Our target was a peroxiredoxin from Nitrospirota. The site on it combined a helical surface with a neighbouring strand and some loop residues.

Here is the target's sequence: MAAEMLGIMITKYEHPKHIVGIVKAARAAGRPVTIFLTDEGVRFTKDPTFLELITLDGVEISSCDHSRERVGIEEKADGISYGTQYNNAGMLQDSARVLVF

And here is the starting design, a minibinder of 85 residues: MRIKVRFEFDDDGNLISIDAEPDEPEYEGEIWNARKLEELSQEDGSKFIIIKVWNEDDPSLTRETAVFVTPEDRENRILYAYVDV

Modelled complex:
Amino acid sequence: MAAEMLGIMITKYEHPKHIVGIVKAARAAGRPVTIFLTDEGVRFTKDPTFLELITLDGVEISSCDHSRERVGIEEKADGISYGTQYNNAGMLQDSARVLVF
Amino acid sequence: MRIKVRFEFDDDGNLISIDAEPDEPEYEGEIWNARKLEELSQEDGSKFIIIKVWNEDDPSLTRETAVFVTPEDRENRILYAYVDV
Repeated sequence: MAAEMLGIMITKYEHPKHIVGIVKAARAAGRPVTIFLTDEGVRFTKDPTFLELITLDGVEISSCDHSRERVGIEEKADGISYGTQYNNAGMLQDSARVLVF
Repeated sequence: MRIKVRFEFDDDGNLISIDAEPDEPEYEGEIWNARKLEELSQEDGSKFIIIKVWNEDDPSLTRETAVFVTPEDRENRILYAYVDV
């Protein structure tokens, strides 16, 4: 039986250890996780604690490209998908629950 | 809009209640609700309590999020958290 997907929308750059903690807890419970970074949350793409999630099986990370440009992050992080808000919203549609930070 | 959420725990560390109210004066008097949806435990005794908050008169004004709760928070009985909606 497949576990329910957990969607996580991150709008603020706060508490990287809490973000990593809930993702790891969800994965330990067998839940796939999809993460959407937007607004100030895109600053997590430069956070080494957060970036460890890229290698974690069952976790997909997407970022709003417009927000990246707006906050001044020039380089895209390997392992993170960048797109429009429409593309990223579609990924959250399949989630049983979406948490917002 | 910032919602202030109050968690109360009993002597055994069990959640007794969750209360929500606006944390902004212009919305004072609005009735907001909160409830626990689930918990995700950490090995060190900490947990993430996943909650839903919503406006009683307009339930489409809602947010689901997780609040990090330590054993110390539960020993202190009262924990405040803030949720943007």

On the target's helical side, His18 sat beside a largely nonpolar patch of Gly21, Ile22, Ala25 and Ala26. Its strand ran from Arg97 to Phe101, and its loops supplied the positively charged Lys12 and Arg31. Each design was made by mutating the best one so far, which I'll call the parent. Every structure and outcome here came from computation, and none from a laboratory measurement.

## Design 1: Position 50

Let's begin with isoleucine 50 to tyrosine. In the parent, this residue on the binder's fourth strand rested against the target's Leu99.

Computed binding went down, so the parent stayed. The tyrosine kept Leu99 and reached the target's Arg97, as did new packing from binder Glu38, while binder Leu40 traded the target's Ile22 for Ala25. The larger ring may have nudged its neighbours into a poorer fit.

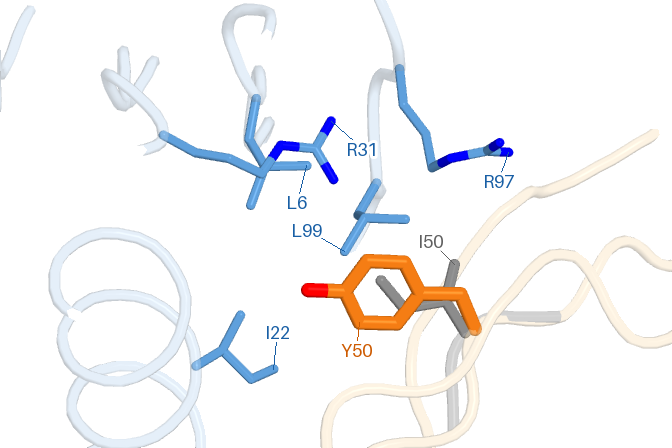
Isoleucine 50 to tyrosine, with the old side chain in gray, the new in orange, and target residues including Ile22, Arg97 and Leu99 in blue. Each close-up shows one of several predicted models, with close polar atoms joined by dashes; the text counts only contacts that most of the models share.

## Design 2: Position 64

Next came glutamate 64 to aspartate. The glutamate, on the binder's fifth strand, formed a salt bridge with the target's Arg97 and a backbone-to-backbone hydrogen bond with its Val100.

Computed binding hardly moved, and the parent was kept. The shorter aspartate lost the salt bridge but preserved the backbone bond, which suggested that this charge pair contributed little.

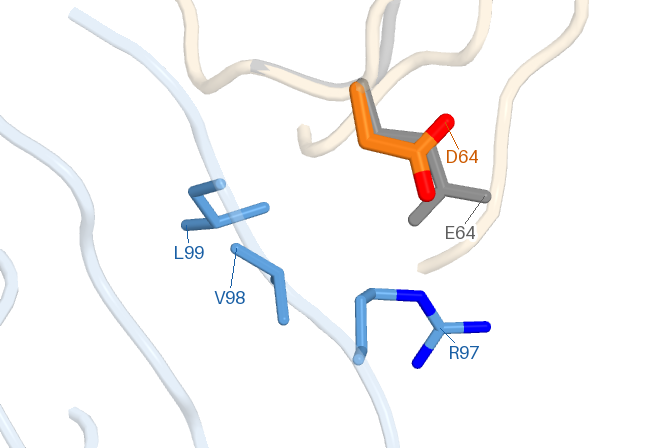
Glutamate 64 to aspartate, beside target Arg97, Val98 and Leu99.

## Design 3: Positions 48, 63 and 65

This design combined phenylalanine 48 to valine, arginine 63 to tryptophan and threonine 65 to leucine. The phenylalanine, on the fourth strand, covered the target's His18, Gly21 and Ile22. The arginine leaned on target Val100, and the threonine hydrogen-bonded to that residue's backbone.

Computed binding went down sharply, and the binder could no longer be placed reliably. Losing the ring or the threonine's hydroxyl could have been responsible, but the mutations could not be judged separately.

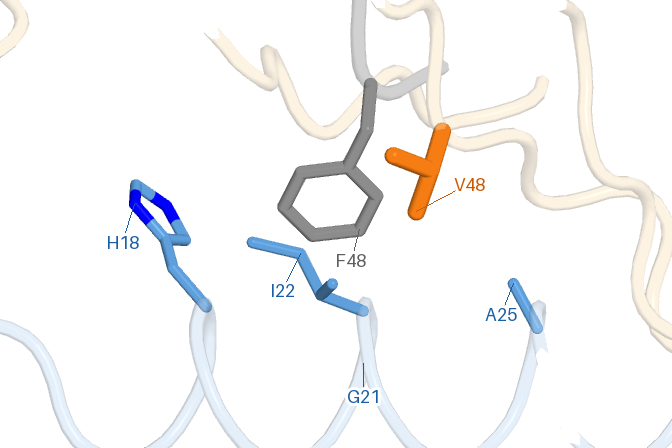
Phenylalanine 48 to valine, with target His18, Gly21, Ile22 and Ala25.

## Design 4: Positions 48, 64 and 65

Now consider phenylalanine 48 to isoleucine, glutamate 64 to proline and threonine 65 to leucine. The ring had faced the target's helix, while the other two bonded to its Val100 backbone, the glutamate also pairing with its Arg97.

Down went computed binding, by a wide margin, leaving no trustworthy arrangement to inspect. Proline lacks a backbone amide hydrogen and suits strands poorly, so disrupted strand pairing was one possible cause among several.

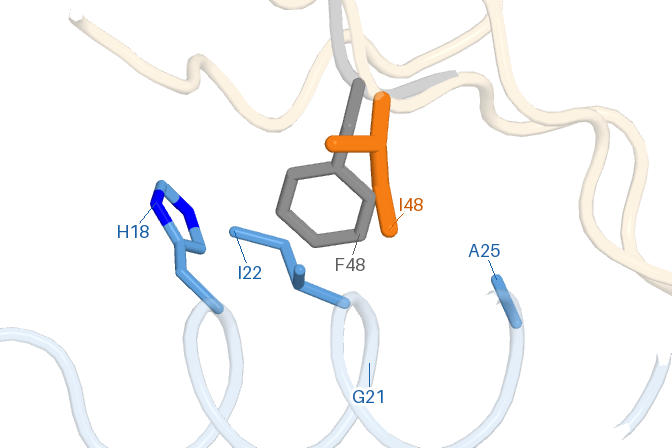
Phenylalanine 48 to isoleucine, near target His18, Gly21, Ile22 and Ala25.

## Design 5: Positions 40, 48 and 68

Here the mutations were leucine 40 to tryptophan, phenylalanine 48 to tryptophan and phenylalanine 68 to tyrosine. All three originals met the target's helix: the leucine at Ile22 and Ala26, the first ring at His18, Gly21 and Ile22, and the second at His18.

Computed binding went far down, and the binder's position became uncertain. Every replacement was larger, so crowding against the helix was a plausible explanation.

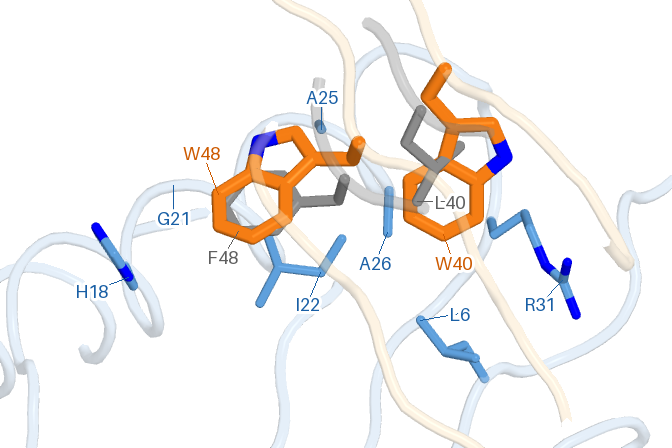
Leucine 40 and phenylalanine 48 to tryptophan, with target residues including His18, Ile22, Ala25 and Ala26.

## Design 6: Positions 2, 37 and 66

Arginine 2 to glutamate came with leucine 37 to phenylalanine and alanine 66 to tryptophan. The arginine had no lasting contact with the target, the leucine lay against target Arg97, and the alanine touched target Phe101.

This sent computed binding steeply down, with no dependable picture of the complex. Tryptophan may not have fitted where alanine had sat, although that mutation was never tested alone.

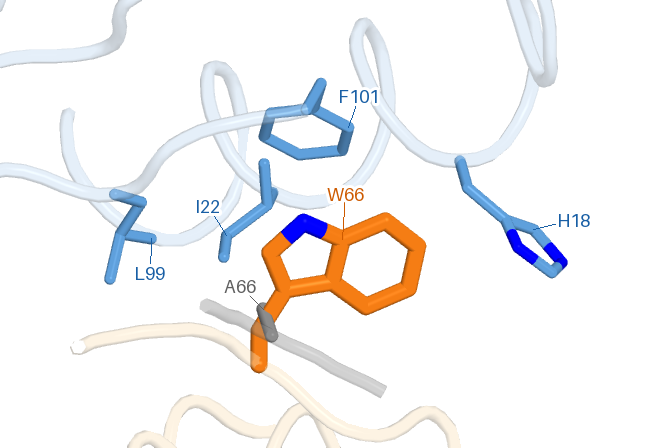
Alanine 66 to tryptophan, among target His18, Ile22, Leu99 and Phe101.

## Design 7: Position 66

With the starting design still the parent, the next mutation was alanine 66 to serine, at the fifth-strand position touching the target's Phe101.

Computed binding went up, and this became the parent. The serine engaged the target's His18 instead, through packing and hydrogen bonds, one involving backbone. Binder Phe48 also gained target Ala25 and binder Ile50 gained target Ile22, while binder Phe68 eased away from His18. A small hydroxyl probably gave the histidine a polar partner without crowding it.

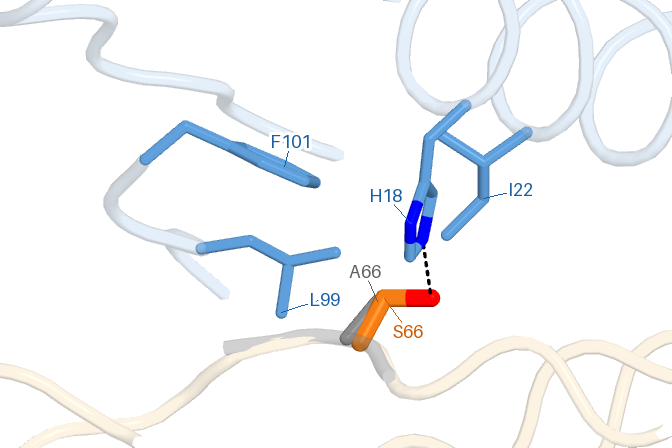
Alanine 66 to serine, among target His18, Ile22, Leu99 and Phe101.

## Design 8: Positions 50, 64 and 68

Onto that parent went isoleucine 50 to valine, glutamate 64 to lysine and phenylalanine 68 to tyrosine. On the target, the isoleucine touched Ile22 and Leu99, the glutamate held Arg97 and Val100, and the phenylalanine only grazed His18.

The combination brought computed binding down and was dropped. Valine lost Ile22, lysine kept only the backbone bond, and tyrosine stayed marginal; binder Ser66 also stopped packing against His18. Thinner packing and a positive charge near Arg97 may both have contributed.

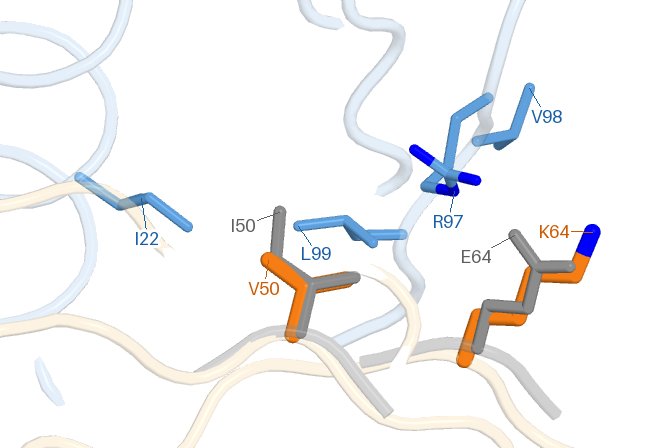
Glutamate 64 to lysine and isoleucine 50 to valine, with target Ile22, Arg97, Val98 and Leu99.

## Design 9: Position 48

What about phenylalanine 48 to asparagine? By now the ring spanned the target's His18, Gly21, Ile22 and Ala25.

Computed binding went down a long way, and no convincing placement remained. This time the loss belonged to position 48 alone. Glycine and alanine leave a shallow surface on a helix, which a broad ring could presumably cover far better than a small polar amide.

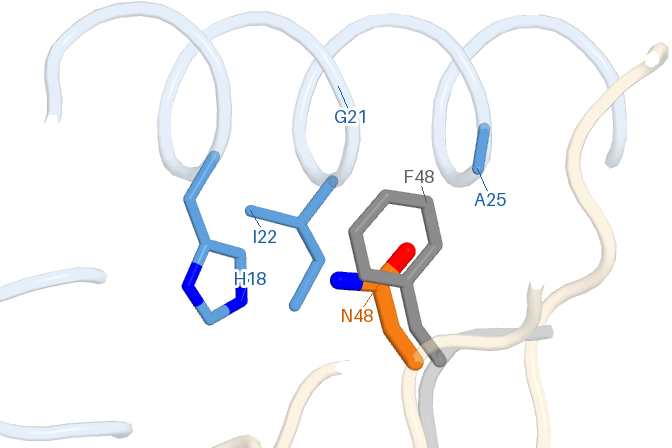
Phenylalanine 48 to asparagine, with target His18, Gly21, Ile22 and Ala25.

## Design 10: Positions 67, 68 and 81

Then came valine 67 to alanine, phenylalanine 68 to methionine and alanine 81 to threonine. The first two merely brushed the target's His18, and the third, on the sixth strand, had no consistent target contact.

Up went computed binding, and all three were carried forward. Methionine settled against His18, while the other two positions gained no contacts. Its flexible chain may have followed the histidine more closely than a rigid ring, though the credit belonged to the group.

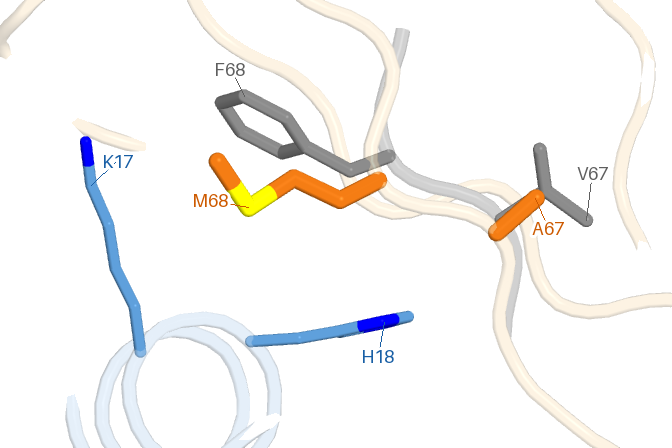
Phenylalanine 68 to methionine and valine 67 to alanine, beside target Lys17 and His18.

## Design 11: Position 40

Take leucine 40 to valine. From the binder's third strand, the leucine reached the target's Ile22 and Ala26.

Computed binding went down heavily, so leucine stayed. Valine lost both contacts and only skimmed the target's Ala25. It was still hydrophobic, but apparently lacked the reach and shape to fill that space.

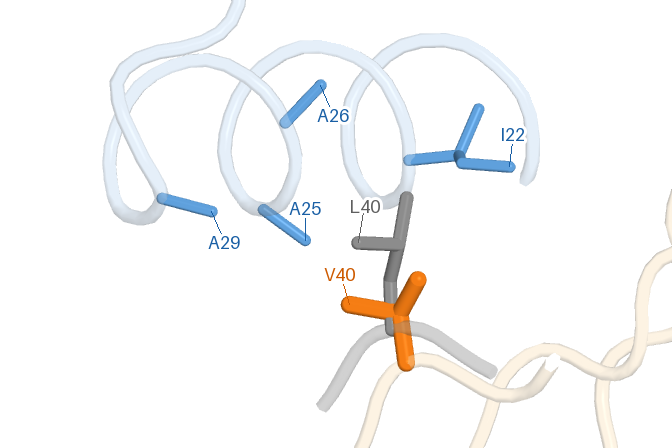
Leucine 40 to valine, facing target Ile22, Ala25, Ala26 and Ala29.

## Design 12: Positions 38, 66 and 68

This design joined glutamate 38 to tyrosine, serine 66 to threonine and methionine 68 to glutamine. The glutamate made salt bridges with the target's Arg31 and Arg97. The other two lay against its His18, the serine adding a hydrogen bond.

Together they drove computed binding far down, and the complex was too uncertain to read. Removing the negative charge, disturbing the fit around His18, or both, might have been the cause.

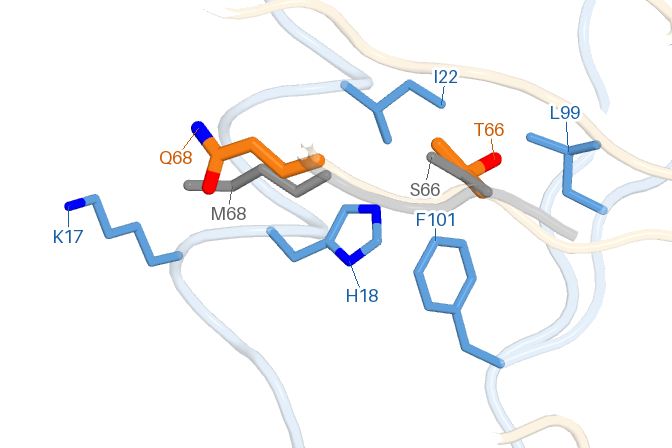
Serine 66 to threonine and methionine 68 to glutamine, overlaid on the parent's pose, with target residues including His18, Ile22 and Phe101.

## Design 13: Positions 24, 41 and 42

Next were glutamate 24 to aspartate, serine 41 to glutamate and glutamine 42 to glycine. The first sat in a loop without a regular target partner. The others, on the third strand, lightly touched target Ala25 and Gly21, respectively.

Computed binding went up, making this the parent. Binder Glu41 and Gly42 both just grazed Ala25, Asp24 found no partner, and Ser66 lost its packing against target His18. These contacts did not explain the gain.

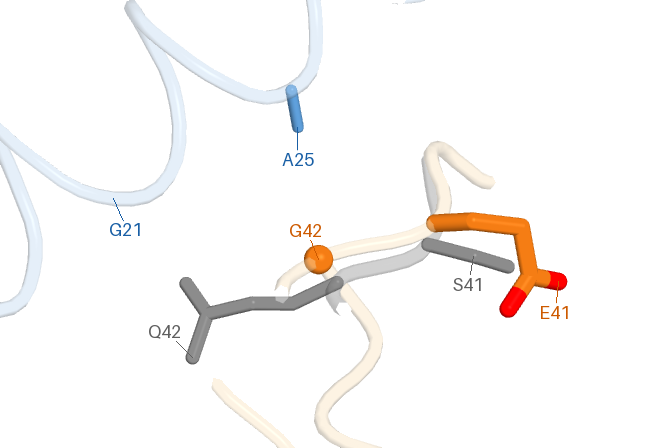
Serine 41 to glutamate and glutamine 42 to glycine, near target Gly21 and Ala25.

## Design 14: Position 37

Leucine 37 to valine changed a third-strand residue that rested on the target's Arg97.

There was essentially no change in computed binding, and the parent stood. Valine still lay against Arg97, so a shorter side chain seemed sufficient here.

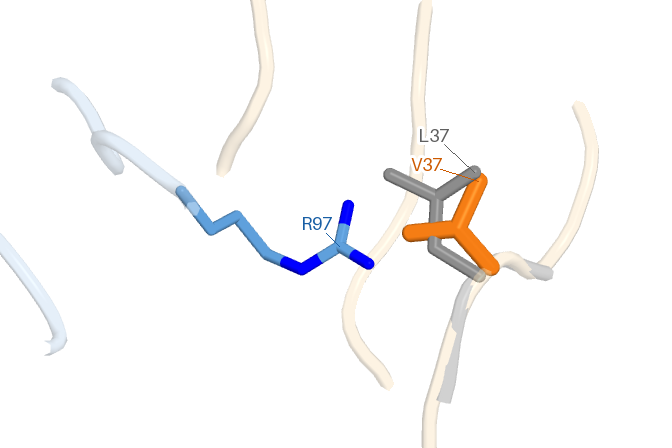
Leucine 37 to valine, beside target Arg97.

## Design 15: Position 37 again

The mutation leucine 37 to aspartate put a negative charge where leucine had touched the target's Arg97.

Computed binding stayed about level, and leucine was retained. Aspartate kept the packing and added a salt bridge to Arg97, while binder Ile50 lost target Ile22. That loss, or the cost of stripping water from the charges, may have offset the new attraction.

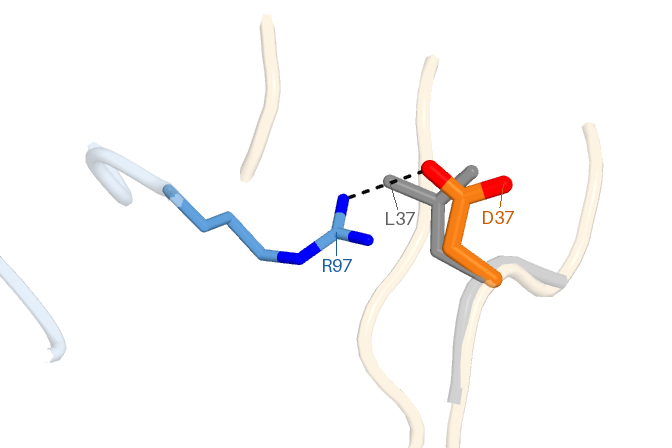
Leucine 37 to aspartate, beside target Arg97.

## Design 16: Position 38

One residue along came glutamate 38 to alanine. The glutamate had paired with both Arg31 and Arg97 of the target.

Computed binding went down, and the mutation was discarded. Alanine made no stable target contact, and binder Ile50 again lost target Ile22. Since that second loss had been tolerated in the previous design, the missing salt bridges were the likelier cause.

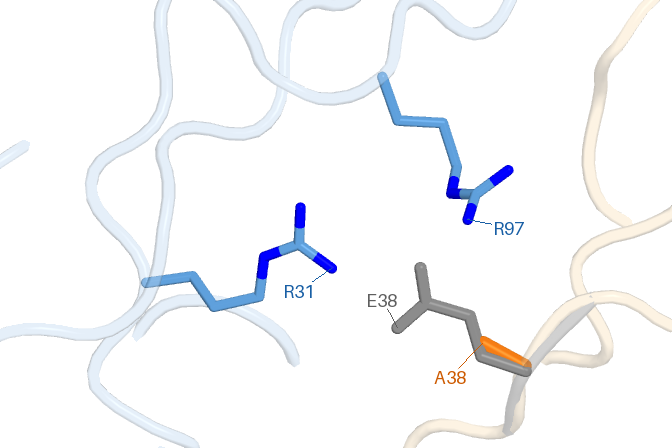
Glutamate 38 to alanine, with target Arg31 and Arg97.

## Design 17: Position 40

Now take leucine 40 to isoleucine, a swap between isomers at the position touching the target's Ile22 and Ala26.

Computed binding went sharply down. Isoleucine met the target's Ala25 instead, binder Ile50 lost Ile22, and binder Thr65 lost its hydrogen bond to target Val100. Like valine, isoleucine branches next to the backbone, and that shape probably fitted poorly enough to disturb the wider interface.

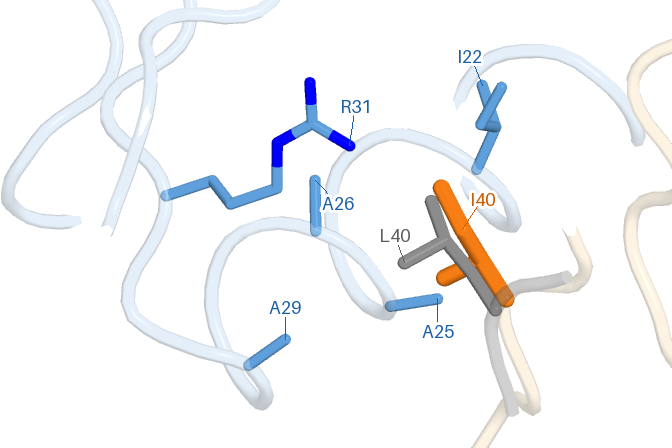
Leucine 40 to isoleucine, with target residues including Ile22, Ala25 and Ala26.

## What the predictions favored

The best design was number 13, whose computed binding stood far above that of the start. Its sequence was: MRIKVRFEFDDDGNLISIDAEPDDPEYEGEIWNARKLEELEGEDGSKFIIIKVWNEDDPSLTRETSAMVTPEDRENRILYTYVDV

It carried alanine 66 to serine plus the mutations of designs 10 and 13, and its interface was predicted with confidence.

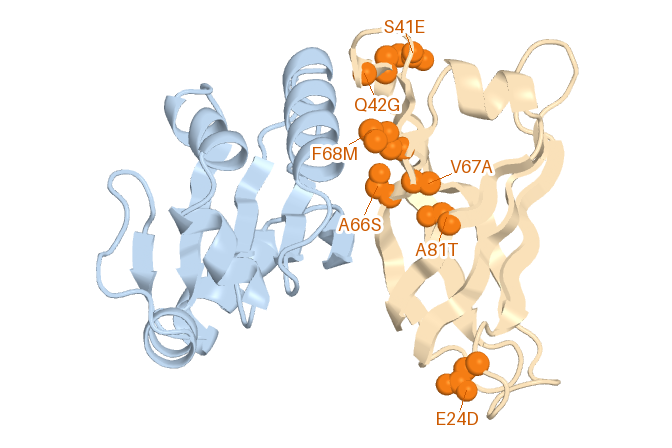
The whole final complex, with the target in pale blue, the binder in pale orange and side chains that differ from the start as orange spheres.

So what did this target want? Against its helix, the predictions favored particular hydrophobic shapes: leucine at binder position 40, phenylalanine at 48 and isoleucine at 50, which also reached the target's strand. Around the target's His18, they favored a small hydrogen-bonding serine at 66, with methionine at 68 supported only as part of a group.

They also favored binder Glu38 pairing with the target's Arg31 and Arg97, whereas adding a salt bridge at 37 or losing one at 64 made little difference. Binder residues 63 to 65 lay along the target's Val100, with hydrogen bonds from 64 and 65 that looked worth preserving. Binder Asp84 paired with target Lys12, but its importance went untested.

Above all, the predictions argued against valine or isoleucine at 40 and a small polar residue at 48, and also against tyrosine at 50 and removing the acidic side chain at 38. With less certainty, because those mutations came in groups, they disfavored proline at 64 and bulk at 66.